User: The target is a bacterial pyridoxamine 5'-phosphate oxidase-related, FMN-binding protein: MNEVFSILQQNPVVGFATVDEHGNPQARAFQVMLIEDGKIYFCTGSGKCVYQQIQTHPYVAFTVTSPQYVSVRVEGTTQFVDDLALKERILEKNPTVKAIYQSADNPVFKIFYLEHGKAEIFDLSTLPPKRQNFTF
The starting antibody Fv, numbered sequentially along its heavy (H:) and light (L:) chains, is: VH: QVQLQQPGTELVNPGASLKMSCKTSGYTFTHYYIHWVKQTPGQGLEWIGAILAKDGETSYSQKFKGKATLTTDTSSSTAYMQLSSLTSEDSAVYYCARLYYPSFLYWGQGTSVTVSS VL: QIVLTQSPSSLAVSVGEKVTLSCKSSQSLDTPIDGDILLAWYQQKSGRSPKLLLHWASERASGVPDRFTGSGSGTDFTLTISSVKAEDLAVYYCQQSLELTATFGGGTKLEIK

Here is the predicted structure of the unmutated complex.
């Protein structure tokens, strides 16, 4: 899993998939805010459709491919957390998140993480290509 | 119900200072920035700066550094803007505004400032 | 600093006409955080405070009539009024929220013939 985390830290903008109320796939860019204690953290706003989608269907998937053609896929169950210290750290590190949500006390500012699931590295930067699978 | 209340008009002399208020109600004052916006006839909306009531953290437009000073009083849920060394170019309508993530949904009615000799 | 450029600066139209207003940003207003587009549109009638029309480029604020539509992403945005009413006489501003330093476009003045 450390190799997965390293790739995500270097390529934090991922294509993030959810399931809507009709069972249809939805996808958009999400940015990894931080990785800590085996948890991959993201943030969003409680007024967004994606927030409701994750609340009702917490099993999600995301993917990113580096410029060197190393791809990571992750799937797993999300959990929301109300941690003011963690919110403050995210705001400090990301000026755009600070501009959107302003303070950690803003009730629409939500953070969530994945801690358990499956991951795959598909490395096309080598010949032959390499594939590694993880359960975490 | 979120409300931002501003005094309607201020008539001031050139060279003086003016401190105007924005009294808030209907939300938790410490959770949000109060933003200040200048409008002169024909010149549109200019962002002046913002202050976070929780800790007094400020941000200013470069144009307004040294002209505007933002403060808050959390006991009265009131934000203030002080304009220094007033000239006729400072004659304008000044709004306070609050974001509702990420857009300015809540505006004061504006304070019309006239700088006269 | 993000610069927003609106065009035209003013126009006059008849009631019932379609109007398209442009806002261009000096940099992309898309964010990777959760897929947001951080552009808003405001209507300001004479003697009144600005009123939020649209946020996230295309989402109408509560109570805004459906004749107002927004579109665009990246750096190019439009506000469309499908059938102008006399009450739409106003100045229209775009505004970015990508940075805490909010900036506004110069405005488009809409007049009714």
């Amino acid at each position: 899993m450390n190799e997965v985390f390293s790739i995500l830290q270097q390529n934090p903008v991922v294509g993030f998939a959810t399931v809507d109320e009709h069972g249809n796939p939805q996808a958009r860019a999400f940015q990894v805010m931080l990785i800590e204690d085996g948890k991959i953290y993201f943030c969003t706003g409680s007024g967004k459709c994606v927030y409701q989608q994750i609340q009702t269907h917490p099993y999600v998937a995301f993917t990113v491919t580096s410029p060197q053609y190393v791809s990571v896929r992750v799937e797993g169950t999300t959990q929301f957390v109300d941690d003011l210290a963690l919110k403050e750290r995210i705001l400090e590190k990301n000026p755009t998140v600070k501009a959107i949500y302003q303070s950690a006390d803003n009730p629409v500012f939500k953070i969530f993480y994945l801690e358990h699931g499956k991951a795959e590295i598909f490395d096309l930067s080598t010949l032959p290509p390499k594939r590694q699978n993880f359960t975490f | 119900q979120v409300q931002l209340q501003q005094p309607g008009t201020e008539l001031v002399n050139p060279g003086a200072s003016l401190k105007m208020s924005c009294k808030t109600s209907g939300y938790t004052f410490t959770h949000y920035y109060i933003h200040w916006v200048k409008q002169t006839p024909g010149q549109g909306l200019e962002w002046i700066g913002a202050i976070l009531a929780k800790d007094g953290e400020t941000s200013y437009s470069q144009k307004f550094k040294g002209k505007a000073t933002l403060t808050t009083d959390t006991s009265s849920s009131t934000a203030y803007m002080q304009l220094s060394s007033l000239t006729s170019e400072d004659s304008a309508v000044y709004y306070c505004a609050r974001l509702y993530y990420p857009s300015f949904l809540y505006w004061g009615q504006g304070t019309s400032v006239t700088v006269s000799s | 600093q993000i610069v927003l450029t609106q065009s035209p600066s003013s126009l006059a139209v008849s009631v019932g006409e379609k109007v398209t207003l442009s806002c261009k940003s000096s940099q992309s207003l898309d964010t990777p955080i959760d897929g947001d587009i951080l552009l808003a549109w405001y209507q300001q009638k004479s003697g009144r405070s600005p009123k939020l029309l649209l946020h996230w480029a295309s989402e109408r604020a509560s109570g805004v009539p459906d004749r107002f539509t927004g579109s665009g992403s990246g750096t190019d945005f439009t506000l469309t009024i499908s059938s102008v009413k006399a009450e739409d006489l106003a100045v229209y501003y775009c505004q970015q929220s990508l940075e805490l330093t909010a900036t506004f476009g110069g405005g488009t003045k809409l007049e009714i013939k």

Advisor: All structures and binding effects here are predictions from modelled interfaces, not measurements.

User: What does H:Tyr32Phe + L:Asp34Glu + L:Thr101Pro do?

Advisor: Predicted binding is much weaker. In CDR-L1, L:Glu34 keeps the aspartate's salt bridge to target Lys48, but neighbouring L:Pro32 and L:Ile33 lose their backbone hydrogen bonds with Gln31. The longer side chain may displace the loop. H:Phe32 also loosens contact with Asn106, while L:101 makes no steady contact either way.

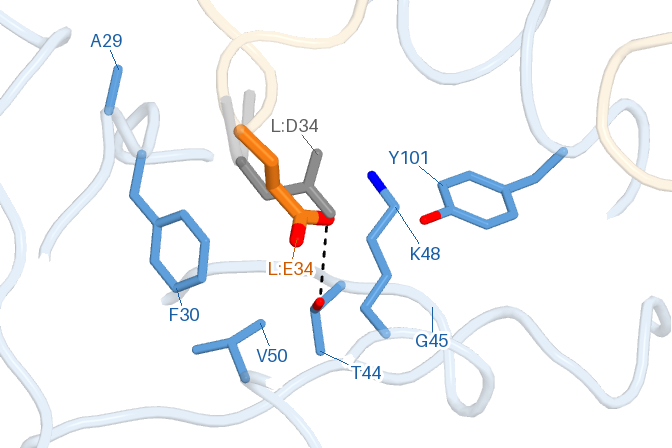
L:Asp34Glu near target Phe30, Thr44 and Lys48, with the old side chain gray, the new one orange and the target blue. Each close-up shows one of several predicted models, with close polar atoms joined by dashes; a bond that most other predictions lack is treated as absent in the text.

User: And H:His31Tyr + L:Thr31Ser?

Advisor: Predicted affinity is about unchanged. In CDR-H1, H:Tyr31 keeps the backbone hydrogen bond to target Ser103 and still rests against Asp105, though histidine's hydrogen bond to that residue disappears. L:Ser31, like threonine, only grazes the target.

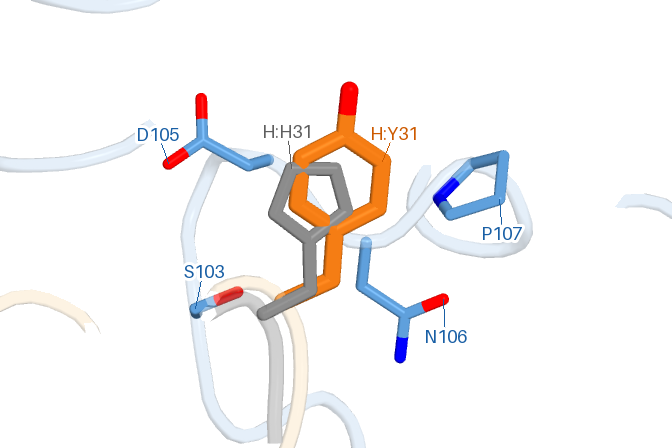
H:His31Tyr beside target Ser103 and Asp105.

User: What about L:Thr31Tyr + L:Asp34Trp?

Advisor: This scores far below the parent, with no reliable pose. L:Asp34 pairs with target Lys48 and hydrogen-bonds to Thr44. Tryptophan removes the charge and may be too bulky there, although L:Tyr31 could also contribute.

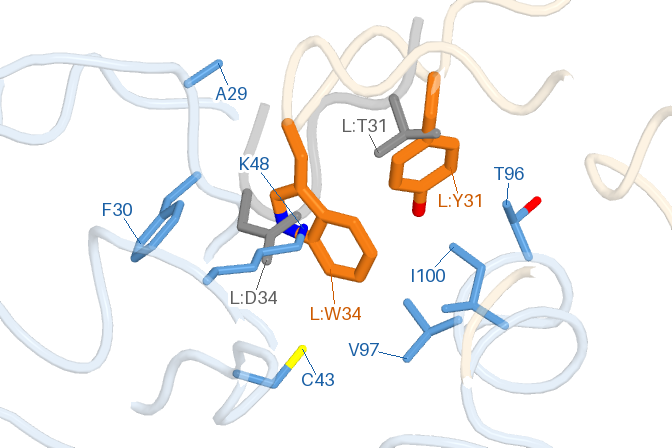
L:Asp34Trp and L:Thr31Tyr near target Phe30, Lys48 and Thr96.

User: How does H:Tyr32Lys + H:Leu52Phe + L:Ile33Phe fare?

Advisor: Predicted affinity falls sharply, and the model cannot place the antibody confidently. In the parent, H:Tyr32 meets target Asn106, H:Leu52 meets Ser103, and L:Ile33 lies against Met33, Thr96 and Val97. With all these sites altered, the cause is unclear.

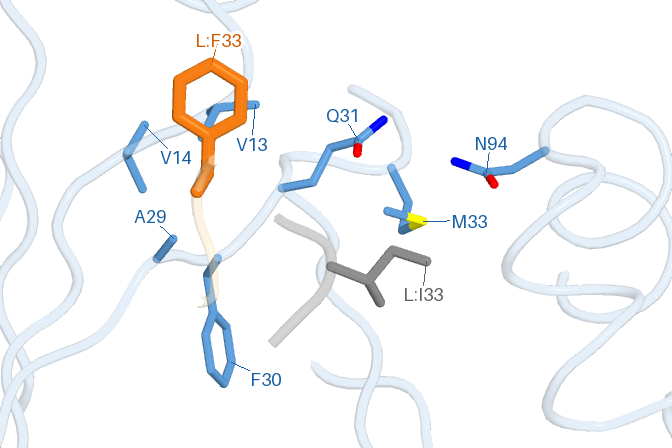
L:Ile33Phe, overlaid on the parent's pose, near target Gln31 and Met33.

User: Next is H:Tyr33Phe + H:Leu52Gln + L:Asp34Thr.

Advisor: The set is predicted to impair binding severely, leaving the pose uncertain. Threonine cannot reproduce the L:Asp34 salt bridge, a plausible cost. The heavy-chain mutations also alter side chains lying against target Lys98, Gln102 and Ser103.

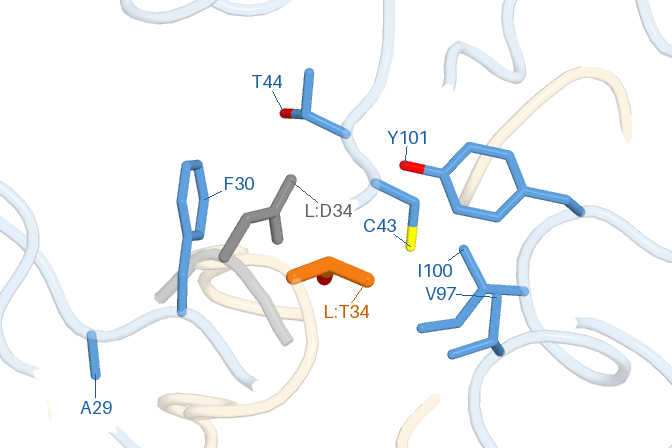
L:Asp34Thr near target Phe30 and Thr44.

User: What happens with H:Tyr101Arg + L:Asp36Gly?

Advisor: Predicted binding is far weaker, with no dependable pose. In CDR-H3, H:Tyr101 nestles among target Gly45, Lys48, Ile100, Tyr101 and Val108, while L:Asp36 pairs with Lys48. Adding a positive charge near that lysine while removing an acidic partner is probably unfavorable.

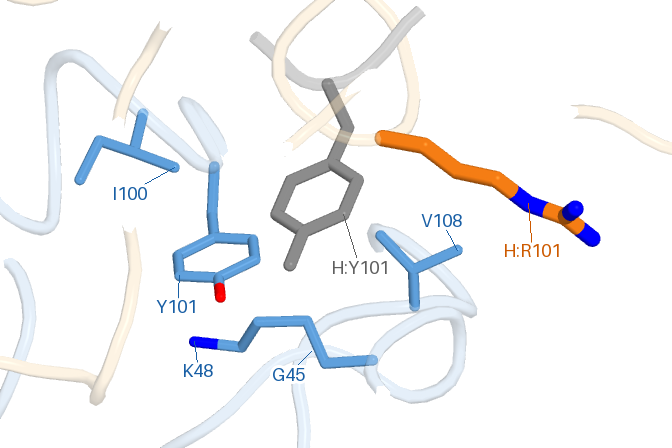
H:Tyr101Arg among target Lys48, Ile100, Tyr101 and Val108.

User: And L:Ile33Tyr + L:Gly35Thr?

Advisor: It scores level with the parent. L:Tyr33 covers isoleucine's patch and trades a backbone hydrogen bond with target Gln31 for packing. L:Thr35 bonds to the Ala29 backbone, as glycine does. L:Asp34 gains a salt bridge to Arg28 but loses its Thr44 hydrogen bond, so gains and losses may cancel.

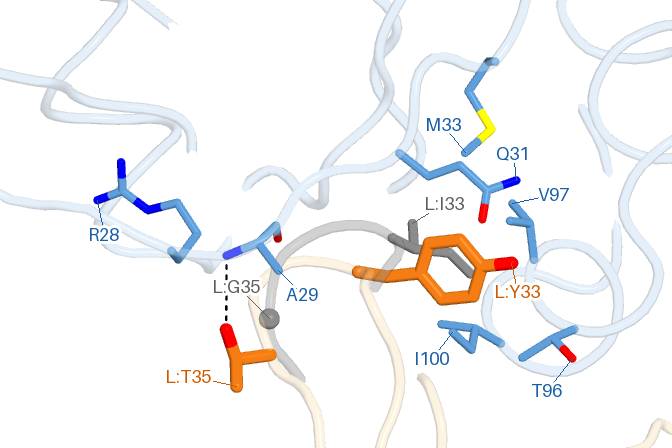
L:Ile33Tyr and L:Gly35Thr near target Ala29, Gln31 and Met33.

User: What does H:Tyr33Gln + L:Pro32Asp + L:Ser97Gly give?

Advisor: Predicted affinity falls steeply, and no pose is trustworthy. Likely costs are removing the H:Tyr33 ring from target Lys98 and Gln102, and putting a charge where L:Pro32 meets hydrophobic Val13. L:Ser97 only brushes Ala99 in the parent.

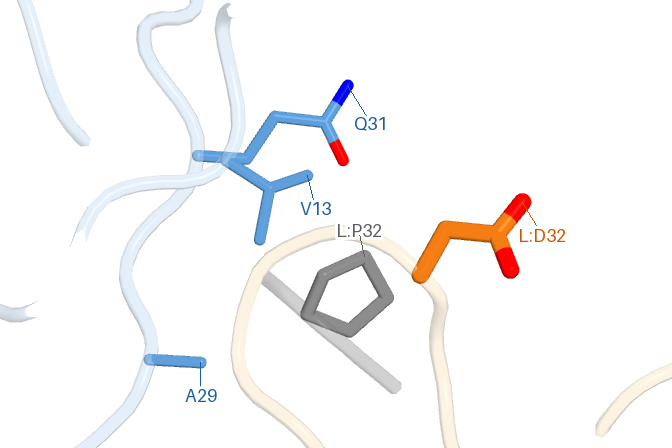
L:Pro32Asp, overlaid on the parent's pose, near target Val13 and Gln31.

User: How about H:Glu57Arg + L:Asp34Asn + L:Leu98Phe?

Advisor: This scores far below the parent and lacks a settled pose. In CDR-H2, H:Glu57 pairs with target Lys98, which arginine would probably repel. L:Asn34 gives up the charge facing Lys48, and L:Phe98 enlarges a marginal contact residue.

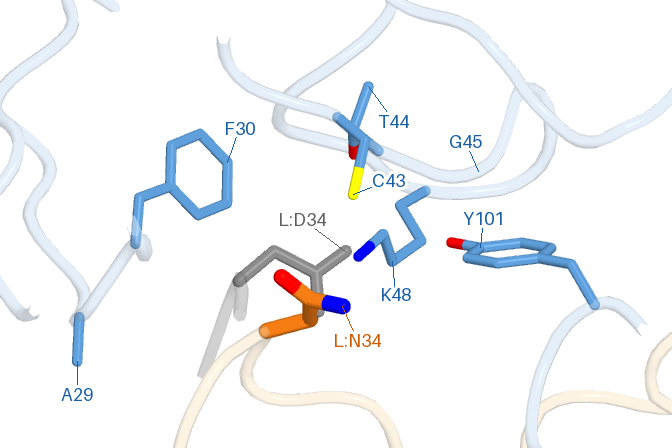
L:Asp34Asn near target Thr44 and Lys48.

User: And H:Leu99Arg + L:Pro32Gly + L:Leu100Met?

Advisor: Predicted binding holds steady. L:Gly32 loses proline's contact with target Val13 but keeps the backbone bond to Gln31. H:Arg99 adds a hydrogen bond to the Ala99 backbone, and L:Met100 reaches Lys98 and Gln102, perhaps compensating.

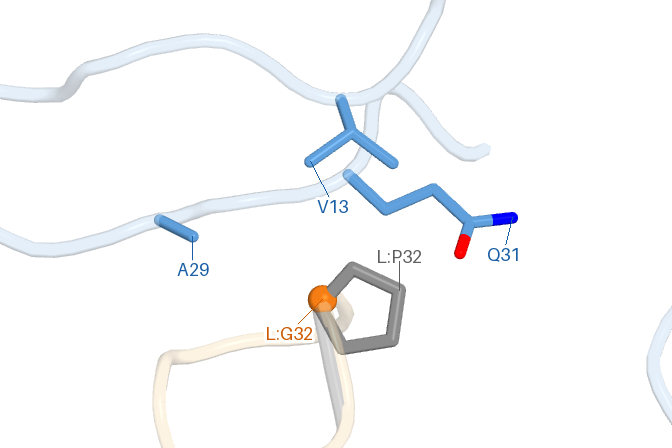
L:Pro32Gly beside target Val13 and Gln31.

User: What about H:His31Ser + L:Ile33Phe?

Advisor: Predicted binding is stronger, and this becomes the parent. L:Phe33 packs against target Gln31, Met33, Thr96 and Val97, giving up isoleucine's backbone bond. H:Ser31 retains the backbone bond to Ser103. Elsewhere, L:Asp34 gains Arg28 as a salt-bridge partner while losing its Thr44 bond, and H:His35 replaces H:Tyr33 in bonding to Gln102. The ring may suit this largely nonpolar patch, but tyrosine's similar contacts brought no gain alongside L:Thr35, and neither mutation is isolated.

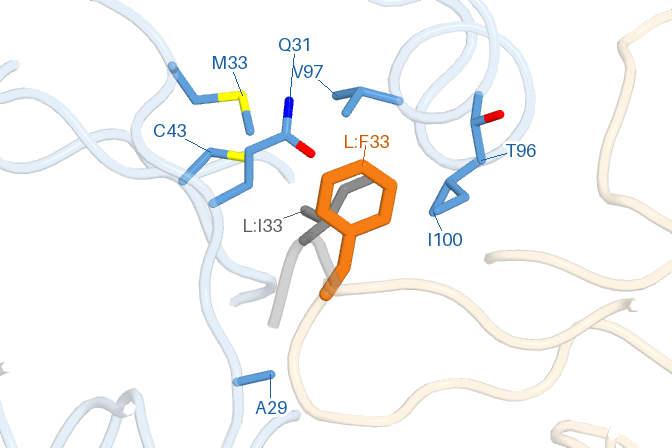
L:Ile33Phe against target Gln31, Met33, Thr96 and Val97.

User: What does H:Ser31Gly + H:Tyr101Phe + L:Thr31Ser do?

Advisor: Predicted affinity falls, so the parent stays. H:Phe101 keeps target Val108 and meets Gly47 but leaves Ile100 and Tyr101, suggesting the hydroxyl helps seat the ring. H:Gly31 also shifts its backbone bond from Ser103 to Asn106, while L:Ser31 remains peripheral.

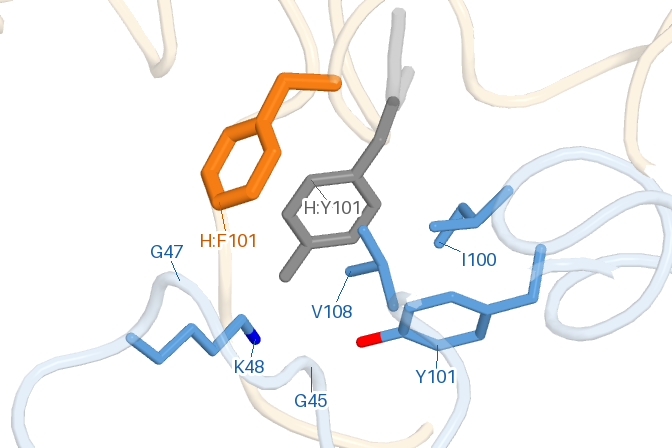
H:Tyr101Phe near target Gly47, Tyr101 and Val108.

User: Next is H:Leu99Ala + H:Pro102Ser + L:Glu99Lys.

Advisor: This is predicted to improve binding greatly, and it becomes the parent. In CDR-H3, H:Pro102 simply rests on target Ile100, whereas H:Ser102 forms a backbone-to-backbone hydrogen bond with it. Serine has the backbone NH that proline lacks, a plausible source of the gain. H:Ala99 retreats from Gln102, L:Lys99 remains marginal, and L:Trp56 now meets Ile100.

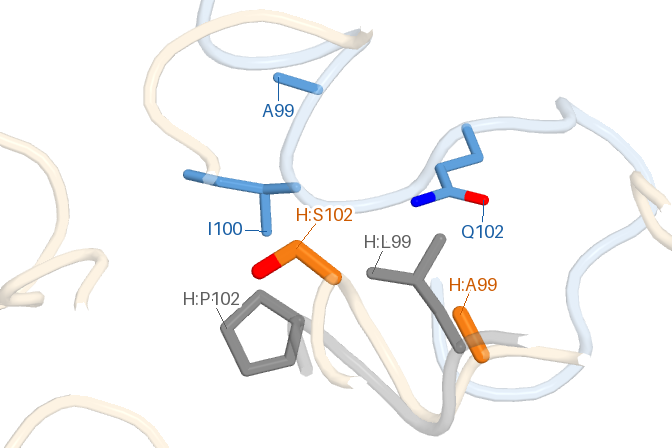
H:Pro102Ser and H:Leu99Ala beside target Ile100 and Gln102.

User: And H:His35Ser + H:Ala99Tyr + L:Phe33His?

Advisor: It scores far below the parent. H:Ser35 loses the hydrogen bond to target Gln102, which H:Tyr99 hardly contacts. L:His33 bonds to Gln31 and Tyr101 but leaves Met33, Thr96 and Ile100, suggesting that polar contacts substitute poorly for that packing.

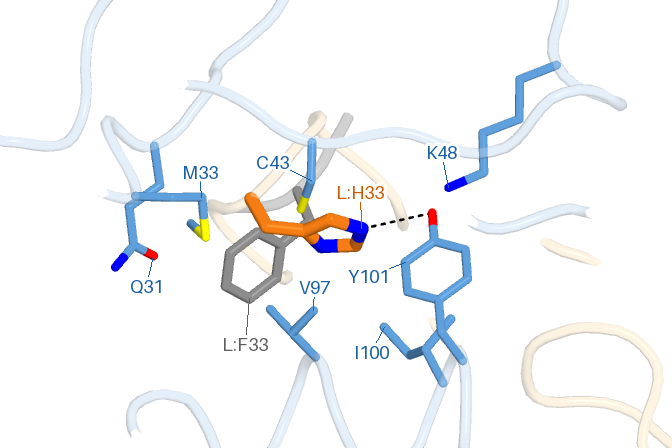
L:Phe33His near target Gln31, Val97 and Tyr101.

User: How does L:Phe33Ile + L:Gly35Ser fare?

Advisor: Predicted binding is weaker. L:Ile33 recovers the backbone bond with target Gln31 but loses Met33. L:Ser35 bonds to Ala29 and lies against Arg28, while L:Asp34 loses its Arg28 salt bridge. The added hydrogen bonds apparently do not cover these losses.

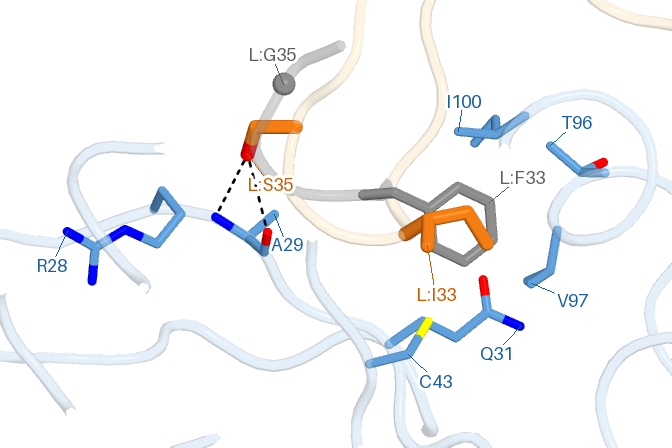
L:Phe33Ile and L:Gly35Ser near target Arg28, Ala29 and Gln31.

User: What about H:Ser102Arg + L:Phe33Leu + L:Asp34Asn?

Advisor: Predicted affinity falls heavily. H:Arg102 lies against target Ala99 and Ile100 without serine's backbone bond. L:Leu33 reaches only Thr96 and Val97, and neutral L:Asn34 forfeits the salt bridges to Arg28 and Lys48. Any of these could contribute.

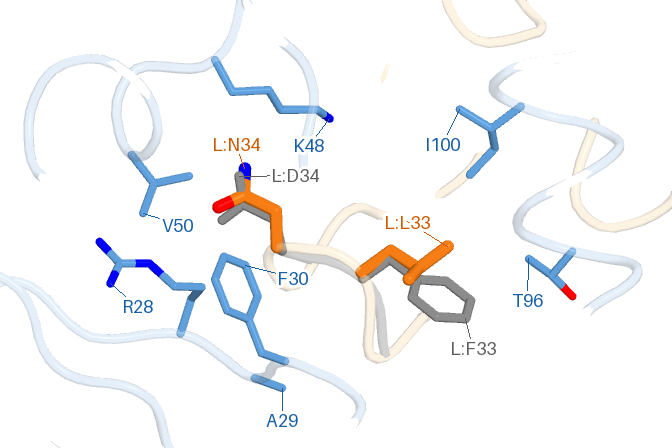
L:Asp34Asn and L:Phe33Leu near target Arg28, Lys48 and Thr96.

User: And H:Ser102Pro + L:Phe33Ile?

Advisor: These reversions are predicted to impair binding greatly. H:Pro102 loses the backbone bond to target Ile100, and L:Ile33 covers less surface than phenylalanine. The drop exceeds that with L:Phe33Ile + L:Gly35Ser, hinting that H:Ser102 matters, though the comparison does not isolate it.

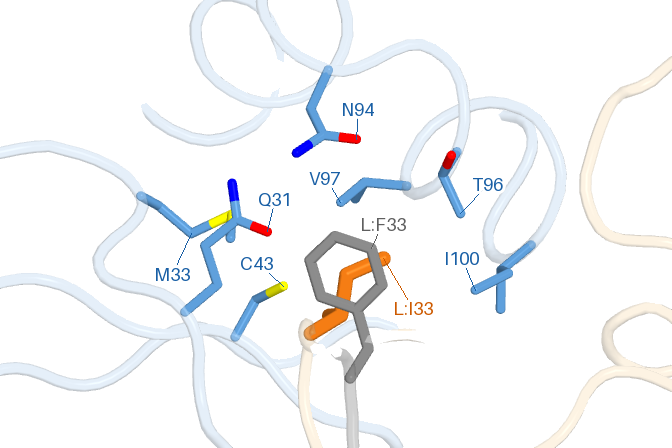
L:Phe33Ile near target Met33, Thr96 and Val97.

User: Which design is best overall, and what does this target want?

Advisor: The best carries H:His31Ser + H:Leu99Ala + H:Pro102Ser + L:Ile33Phe + L:Glu99Lys. Its modelled interface is confident, and its predicted binding is far stronger than the starting antibody's.

Its sequence is: VH: QVQLQQPGTELVNPGASLKMSCKTSGYTFTSYYIHWVKQTPGQGLEWIGAILAKDGETSYSQKFKGKATLTTDTSSSTAYMQLSSLTSEDSAVYYCARAYYSSFLYWGQGTSVTVSS VL: QIVLTQSPSSLAVSVGEKVTLSCKSSQSLDTPFDGDILLAWYQQKSGRSPKLLLHWASERASGVPDRFTGSGSGTDFTLTISSVKAEDLAVYYCQQSLKLTATFGGGTKLEIK

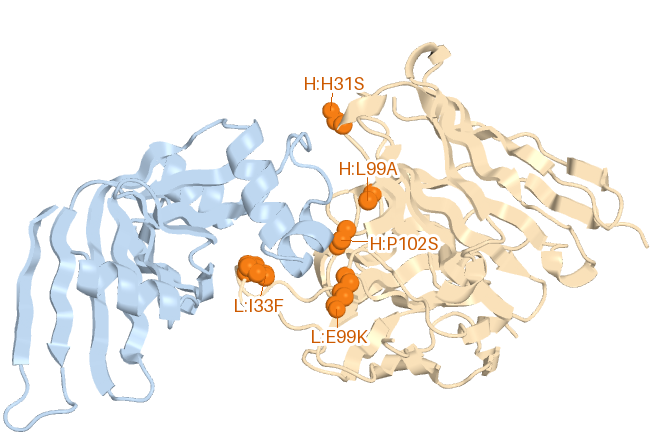
The final complex, with the target pale blue, the antibody pale orange and the mutated side chains as orange spheres.

Every round combines mutations, so individual preferences are inferences. In CDR-L1, the predictions favor phenylalanine at L:33, covering target Met33, Thr96, Val97 and Ile100, and aspartate at L:34, between Arg28 and Lys48. Every variant replacing that aspartate scores far lower, even with glutamate.

In CDR-H3, they favor tyrosine at H:101 against target Tyr101 and Val108, and serine at H:102, bonding through its backbone to Ile100. They also support keeping H:Tyr33 and H:His35 at Gln102, the acids L:Asp36 and H:Glu57 facing Lys48 and Lys98, and H:Lys54 facing Glu88 and Asp105. H:31 and H:99 appear more tolerant.

The predictions argue against positive charges near the target's lysines, proline at H:102, and trading the aromatic packing at L:33 for extra hydrogen bonds.